Client: The target is a Burkholderiales (S)-ureidoglycine aminohydrolase cupin domain-containing protein.

Target sequence: MSKLIRIETQDLSRAKSGKPSRPISGNTTYLTLESFTASNDQLSSGVWEATAGSFRSNCAGYVEFCHILEGRCRVVDPDGTSHSFAAGDSFVLPEGFTGHWEVDERVKKVFFIAQTNSSGA

Starting minibinder: SSLSEEEELEAFAQSALEVLKQNGGNESNYAAFAAFYQAAVEAMKKGGKKNVIFDDDPAAEEKREKLKKQ

Structure prediction before any mutation:
């Protein structure tokens, strides 16, 4: 029987910081605290917090579930369609997603990621 | 203490459902998670484990640099 794994969302003192590899504007910085990995790192989850700014996304080889806890952001499809999210909203970034993020107010999310064996055709 | 991939995925899902429950999750949140869970199940059936570098990973640039040197 599987045991519940708590996802730490408040204490980010152990989080690692980073910057997007493909920035667009602003000086977005991340804090990421990975709380759970399984299946030889095929599955991972944790909390991520980002300062305002925008950056490109490329979900090559993974699918991601996002649940926004705080802040406001937009995620923009490759065709330019914009989707707004705030606290309480959930969405999925499908494998191969190549849109971008626009973080409007410092955003905090819980993420759940599963690696796929597809990186595109 | 080795769990099957299905047992590990179930534990992973229970953690997500607990987060949603603690934050007042609604039917839209659960529907989004169900779509994710279906995709994750399909990925595990295909045996899809790779050296994937996530955009959310703060060490992503360092990992990409290591792969270039291989």
């Amino acid at each position: 029987m599987s045991k519940l794994i708590r996802i730490e969302t408040q204490d980010l003192s152990r989080a690692k910081s980073g910057k997007p590899s493909r920035p667009i504007s602003g000086n977005t910085t991340y804090l990421t605290l990975e709380s759970f990995t399984a299946s030889n790192d095929q599955l991972s989850s944790g909390v991520w917090e980002a300062t305002a700014g925008s950056f490109r996304s490329n979900c090559a080889g993974y699918v991601e579930f996002c649940h926004i806890l705080e802040g406001r952001c937009r995620v923009v499809d490759p065709d330019g369609t914009s989707h707004s999210f705030a606290a309480g909203d959930s969405f999925v970034l499908p494998e191969g997603f190549t849109g971008h993020w626009e973080v409007d107010e410092r955003v905090k999310k819980v993420f759940f990621i599963a690696q796929t064996n597809s990186s595109g055709a | 203490s080795s769990l099957s991939e299905e047992e590990e995925l179930e534990a992973f899902a229970q953690s997500a459902l607990e987060v949603l429950k603690q934050n007042g999750g609604n039917e839209s949140n659960y529907a989004a998670f169900a779509a994710f869970y279906q995709a994750a199940v399909e990925a595990m059936k295909k045996g899809g484990k790779k050296n994937v570098i996530f955009d959310d990973d703060p060490a992503a640039e360092e990992k990409r640099e290591k792969l270039k040197k291989q």

Consultant: All structures and binding effects discussed here are predicted by computation, not measured.

Client: What do p.Glu7Lys and p.Asn23Ile do to the binder?

Consultant: In helix 1, Glu7's backbone hydrogen-bonds to target Ser2, while the binder's loop residue Asn23 grazes target His67 and Leu69. The pair is predicted to impair binding. No reliable bound structure emerges, leaving the cause unclear.

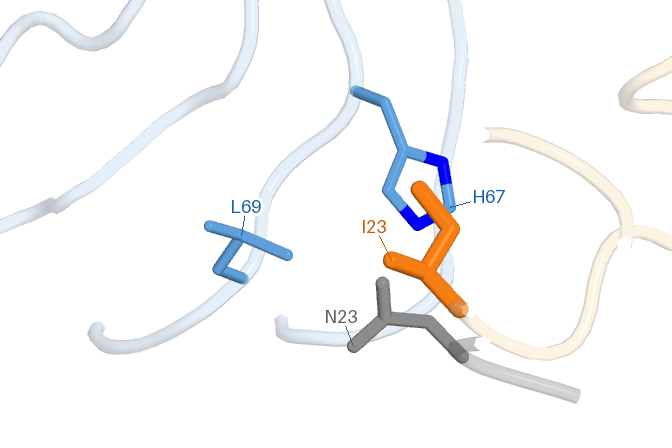
The p.Asn23Ile site, with the old side chain gray, the new one orange, and target His67 and Leu69 blue. Throughout, dashed lines are the polar contacts of just the one model drawn; the text goes by what most predictions agree on, which may be fewer bonds.

Client: What about p.Ser15Ile, p.Phe36Trp, p.Asp56Met and p.Arg64Tyr?

Consultant: Binder Phe36, in helix 2, nestles against target strand residues including Val63, Phe65 and Phe112. Ser15 hydrogen-bonds to target Ile5's backbone, Asp56 brushes target Thr32 and Trp48, and Arg64 lacks a steady partner. The predicted loss is large, and the variant cannot be placed confidently. Tryptophan may crowd that hydrophobic patch, though the other substitutions could contribute.

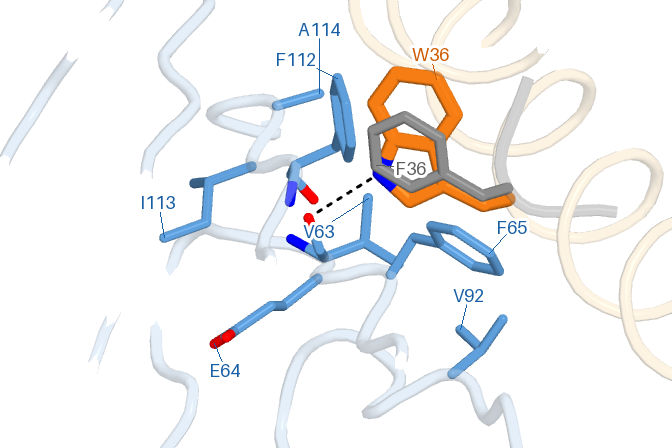
Binder p.Phe36Trp beside target Val63, Phe65 and Phe112.

Client: And p.Phe33Val with p.Asp55Ser?

Consultant: Phe33, in helix 2, rests on target Phe65, and the binder's loop residue Asp55 forms a salt bridge with target Arg22. This variant is predicted to destabilize the complex greatly. Its contacts are uncertain, but losing either the ring or the charge could be costly.

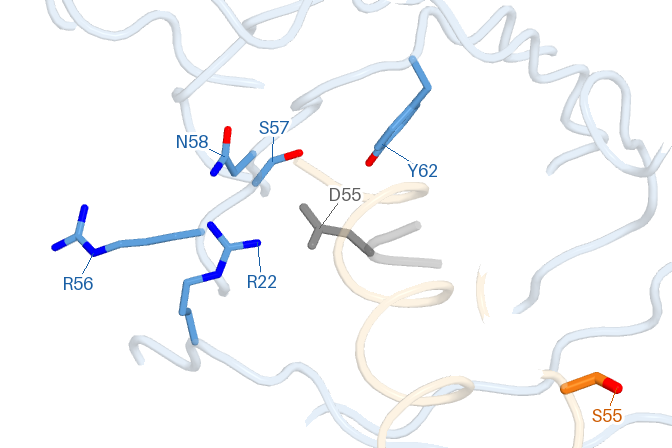
Binder p.Asp55Ser, overlaid on the earlier design's pose, near target Arg22 and Tyr62.

Client: How do p.Phe36Leu and p.Arg64Ala fare?

Consultant: Binder Phe36 covers the patch around target Phe65 and Phe112, while Arg64, in helix 3, makes no lasting contact. A large predicted loss follows, without a dependable pose. Alongside the tryptophan variant, this suggests that phenylalanine's shape matters, although neither variant isolates it.

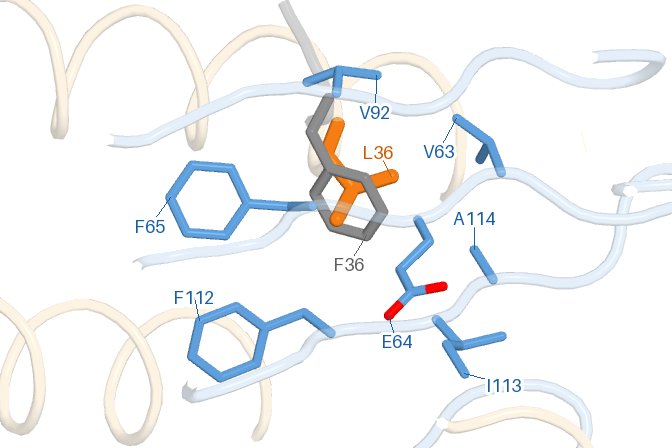
Binder p.Phe36Leu with target Phe65, Phe112 and Ala114.

Client: What happens with p.Ala11Leu and p.Leu20Glu?

Consultant: Along helix 1, Ala11 skims target Ser2 and Lys3, and Leu20 lies against target Phe65 and His67. The pair is predicted to impair binding severely. The geometry is unresolved, but burying a carboxylate against an aromatic ring is a plausible penalty.

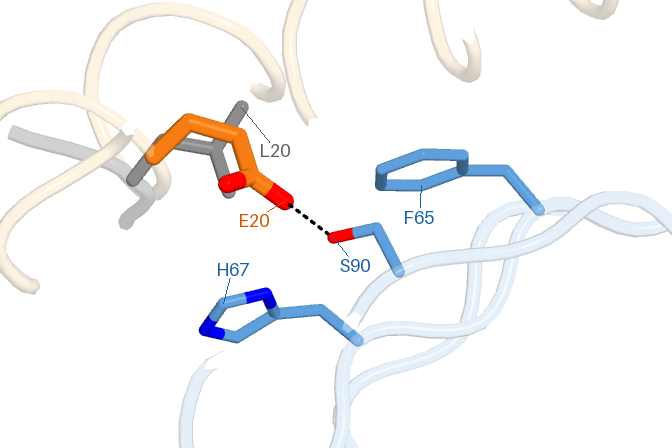
Binder p.Leu20Glu near target Phe65 and His67.

Client: And p.Gln14Arg, p.Asn29Leu, p.Phe33Met and p.Asp55Ser?

Consultant: Gln14 grazes target Leu4, and Asn29, in helix 2, hydrogen-bonds to target Gly88 and Ser90. Phe33 and Asp55 engage target Phe65 and Arg22, respectively. The predicted loss is large, with no trustworthy placement. Removing hydrogen-bonding groups, a ring and a charge together leaves several possible causes.

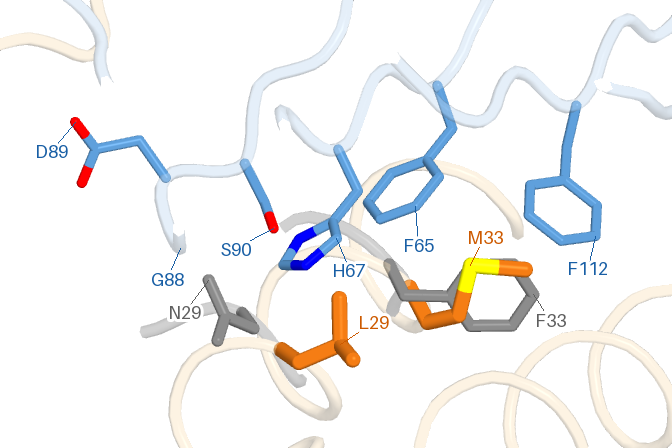
Binder p.Asn29Leu and p.Phe33Met with target Phe65, Gly88 and Ser90.

Client: What about p.Ala39Phe, p.Lys46His, p.Lys50Gln and p.Asp55His?

Consultant: Ala39 lightly touches target Val63, both lysines meet target Asn117, and Asp55 pairs with target Arg22. The set is predicted to destabilize the complex. No clear pose emerges, though histidine lacks the negative charge that suits arginine, which may contribute.

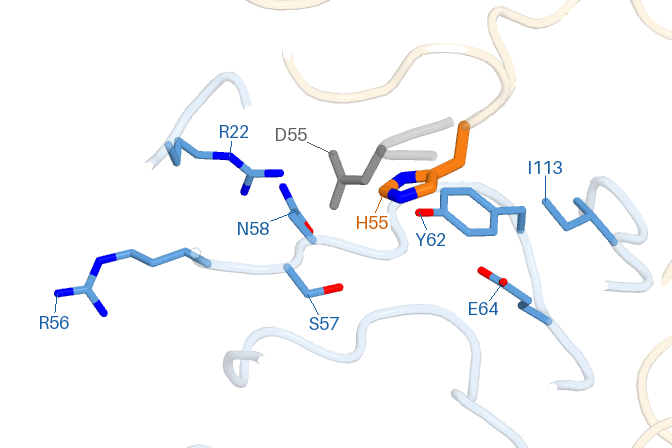
Binder p.Asp55His, superimposed on the earlier design's pose, near target Arg22 and Asn58.

Client: How about p.Ser15Ala and p.Asp56Asn?

Consultant: Ser15 bonds to target Ile5's backbone, while Asp56, in the binder's long loop, only brushes target Thr32 and Trp48. This is a predicted gain and becomes the best design so far. Ala15 packs against target Ile5 and Ile7. Asn56 meets target Trp48 and Phe111 and hydrogen-bonds to target Glu64, Lys109 and, through its own backbone, Thr32. Alanine probably suits its nonpolar neighbours, and a neutral amide may sit more easily beside glutamate.

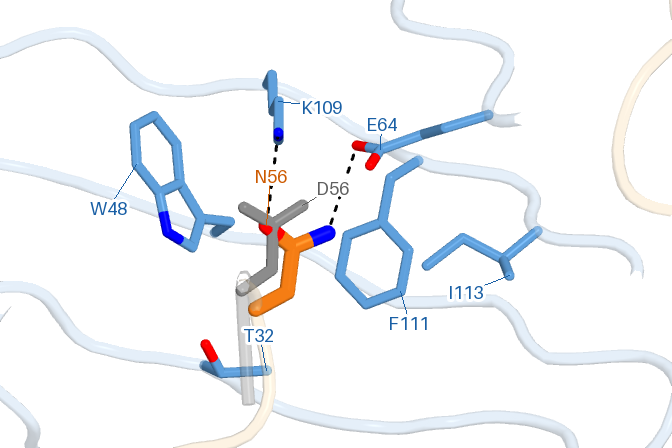
Binder p.Asp56Asn among target Trp48, Glu64 and Lys109.

Client: From there, what do p.Leu20Met, p.Phe33Ile, p.Lys50Arg and p.Asn56Ser do?

Consultant: Leu20 and Phe33 share target Phe65, Lys50 grazes target Gln115, and Asn56 makes the bonds just described. These substitutions are predicted to impair binding sharply. With no reliable structure, disturbed hydrophobic packing and serine's shorter reach are only possibilities.

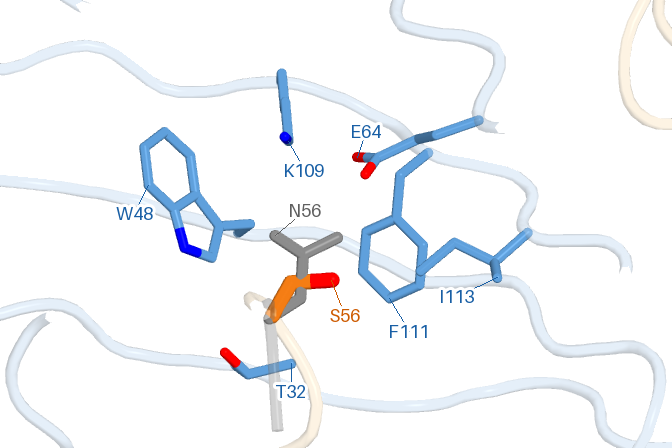
Binder p.Asn56Ser with target Thr32, Glu64 and Lys109.

Client: And p.Asn29Ser with p.Met44Leu?

Consultant: Asn29 bonds to target Gly88 and Ser90, and Met44, further along helix 2, contacts target Gln42 and Leu43. The pair is predicted to stabilize the complex and carries forward. Ser29 keeps the bond to target Ser90, Leu44 rests on target Gln42, and binder Asn23 gains a backbone hydrogen bond to target His67. The smaller serine might let that neighbouring loop settle.

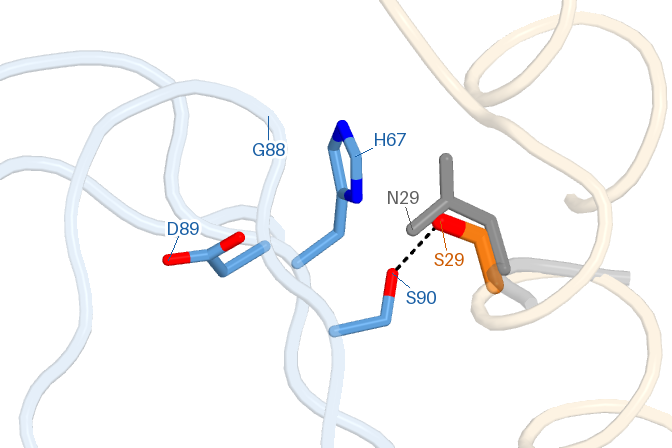
Binder p.Asn29Ser beside target His67, Gly88 and Ser90.

Client: What comes of p.Ala16Gly, p.Gly48Pro, p.Lys49Asn and p.Ile53Val?

Consultant: Ala16, in helix 1, sits on target Phe112. The loop residues Gly48, Lys49 and Ile53 only skim target Gln42, Ser118 and Tyr62, respectively. A predicted gain makes this the best design so far. Pro48 packs against target Asn40 and Gln42, Asn49 hydrogen-bonds to target Gln115 and Asn117, and binder Ala15 and Phe33 now reach target Phe112. Proline may stiffen the loop while glycine allows closer packing, but their effects are inseparable here.

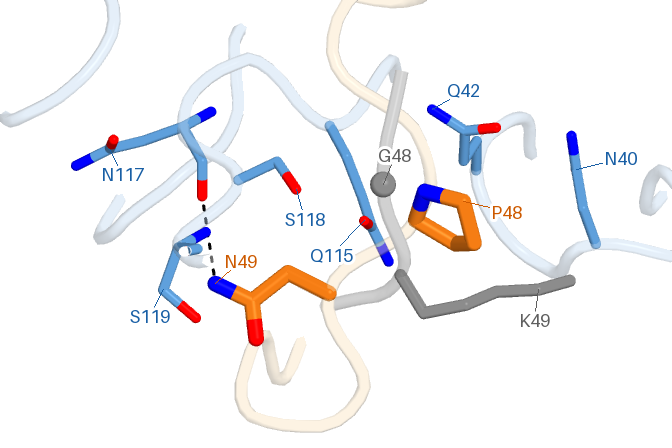
Binder p.Lys49Asn and p.Gly48Pro with target Asn40, Gln42 and Gln115.

Client: What about p.Ala11Leu, p.Glu18Asp, p.Ala43Gly and p.Phe54Lys?

Consultant: Ala11 now touches target Ile5, Glu18 has no steady partner, and Ala43 contacts target Thr116. Phe54, in the loop, lies on target Ser44, Tyr62, Ile113 and Gln115. The combination is predicted to improve binding and is kept. Lys54 still packs against target Tyr62 and Ile113, adding a salt bridge to target Glu34 and a hydrogen bond to target Ser44. Its hydrocarbon stem and charged tip seem suited to this mixed surface. Leu11, spanning target Lys3 and Ile5, may also help.

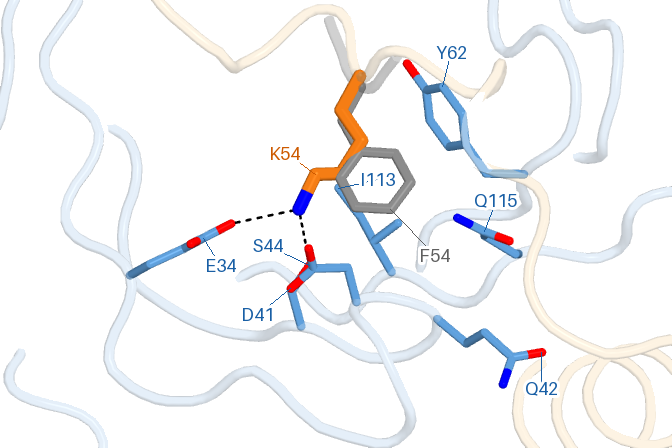
Binder p.Phe54Lys among target Glu34, Ser44 and Tyr62.

Client: And p.Gln14Glu, p.Pro48Gly, p.Asn49Lys and p.Lys54Phe?

Consultant: Gln14 makes no lasting contact, Pro48 meets target Asn40 and Gln42, Asn49's backbone bonds to target Gln115, and Lys54 pairs with target Glu34. The result is a predicted loss. Gly48 and Lys49 make only glancing contact, and Phe54 packs without the salt bridge. That suggests the replaced loop residues help as a group.

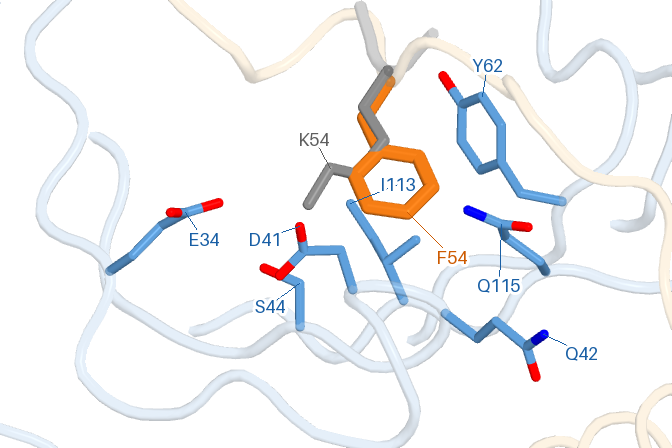
Binder p.Lys54Phe near target Glu34, Tyr62 and Ile113.

Client: How do p.Lys54Asp and p.Asn56His compare?

Consultant: Lys54 engages target Glu34 and Ser44, while Asn56 by now retains just its backbone bond to target Thr32. Together the substitutions are predicted to destabilize the complex. His56 adds packing against target Trp48 and Phe111 and bonds to target Glu64 and Lys109, but Asp54 loses lysine's polar interactions. Placing an acid near target Glu34 probably outweighs those additions.

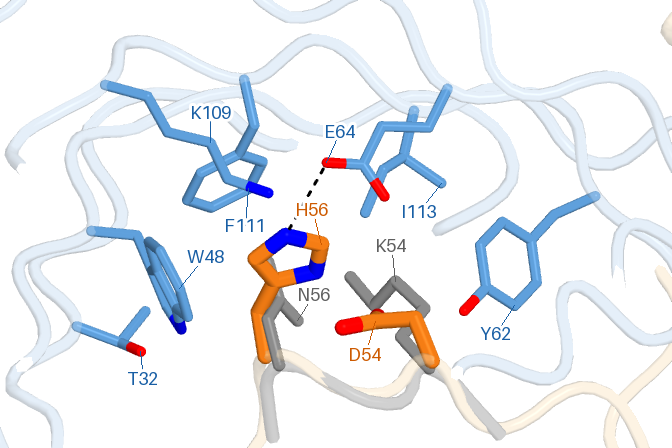
Binder p.Asn56His and p.Lys54Asp with target Trp48, Tyr62 and Glu64.

Client: What about p.Glu5Arg, p.Phe12Leu, p.Leu44Arg and p.Ala60Met?

Consultant: Glu5 hydrogen-bonds to target Gln42, and Phe12, also in helix 1, fits among target Phe36, Leu43, Ser44 and Phe112. Leu44 contacts target Gln42 and Leu43, while Ala60 grazes target Ser21. Here the predicted loss is large. Arg5 and Met60 lack steady partners, Leu12 no longer reaches target Ser44, and Arg44 hardly touches the surface. Poorer hydrophobic packing and the missing hydrogen bond may both contribute.

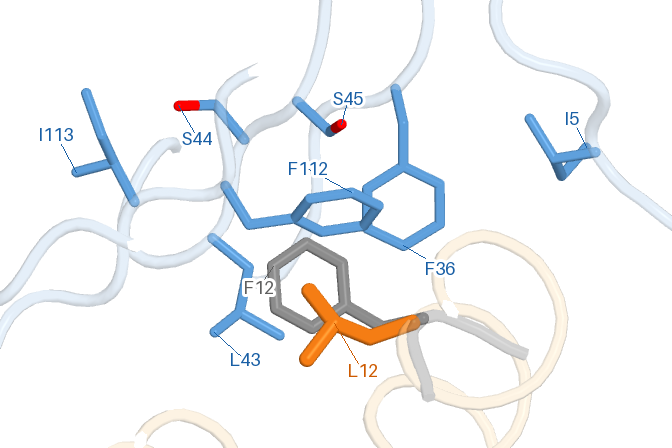
Binder p.Phe12Leu among target Phe36, Leu43 and Phe112.

Client: And p.Gly24Lys with p.Ala40Ile?

Consultant: Gly24, between helices 1 and 2, brushes target His67 and Gly88, and Ala40, in helix 2, skims target Leu43 and Ala114. The pair is predicted to impair binding. Lys24 remains peripheral and Ile40 presses against target Ala114, while binder Phe33 loses contact with target Phe112. The bulkier isoleucine may nudge helix 2 away.

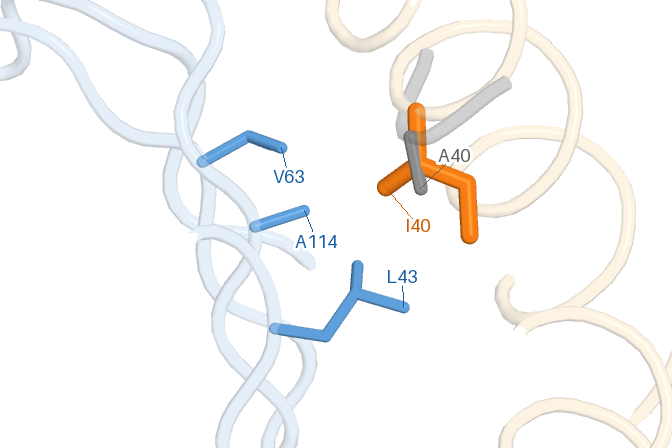
Binder p.Ala40Ile beside target Leu43, Val63 and Ala114.

Client: Which design is best overall?

Consultant: It is the variant that introduces Lys54, together with all substitutions kept before it. Its modelled interface is confident, and its predicted gain over the start is large.

Final sequence: SSLSEEEELELFAQAGLDVLKQNGGNESSYAAFAAFYQAAVEGLKKGPNKNVVKDNDPAAEEKREKLKKQ

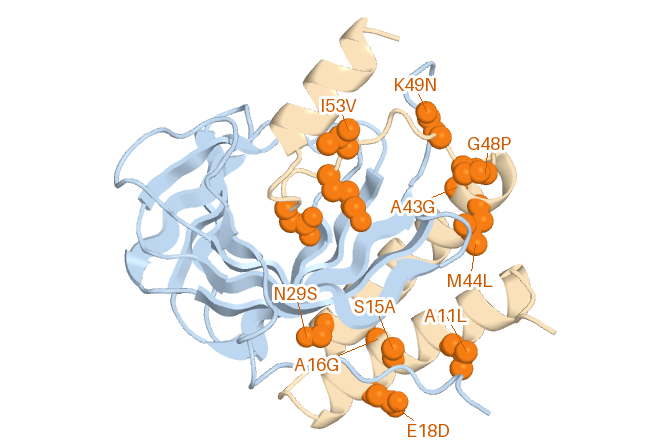
The final complex, with the target pale blue, the binder pale orange and side chains that differ from the start as orange spheres.

Client: So what does this target want from a binder?

Consultant: The predictions favor hydrophobic side chains across the target's strands: binder Phe12, Phe33 and Phe36 around target Phe112, supported by binder Leu11, Ala15 and Val19, with Leu20 against target Phe65. Small residues appear to suit binder positions 16, 29 and 40.

They also favor matched polar groups, with binder Glu8 bonding to target Ser39 and binder Ser29 to target Ser90. In the binder's loop, the preferred pattern is Pro48 and Asn49, a positive Lys54 facing target Glu34, a negative Asp55 facing target Arg22, and a neutral Asn56.

They argue against resizing those binder phenylalanines, putting charge at positions 20 or 44, adding bulk at 40, or breaking either salt bridge. Because every variant combines substitutions, each single-position preference remains an inference.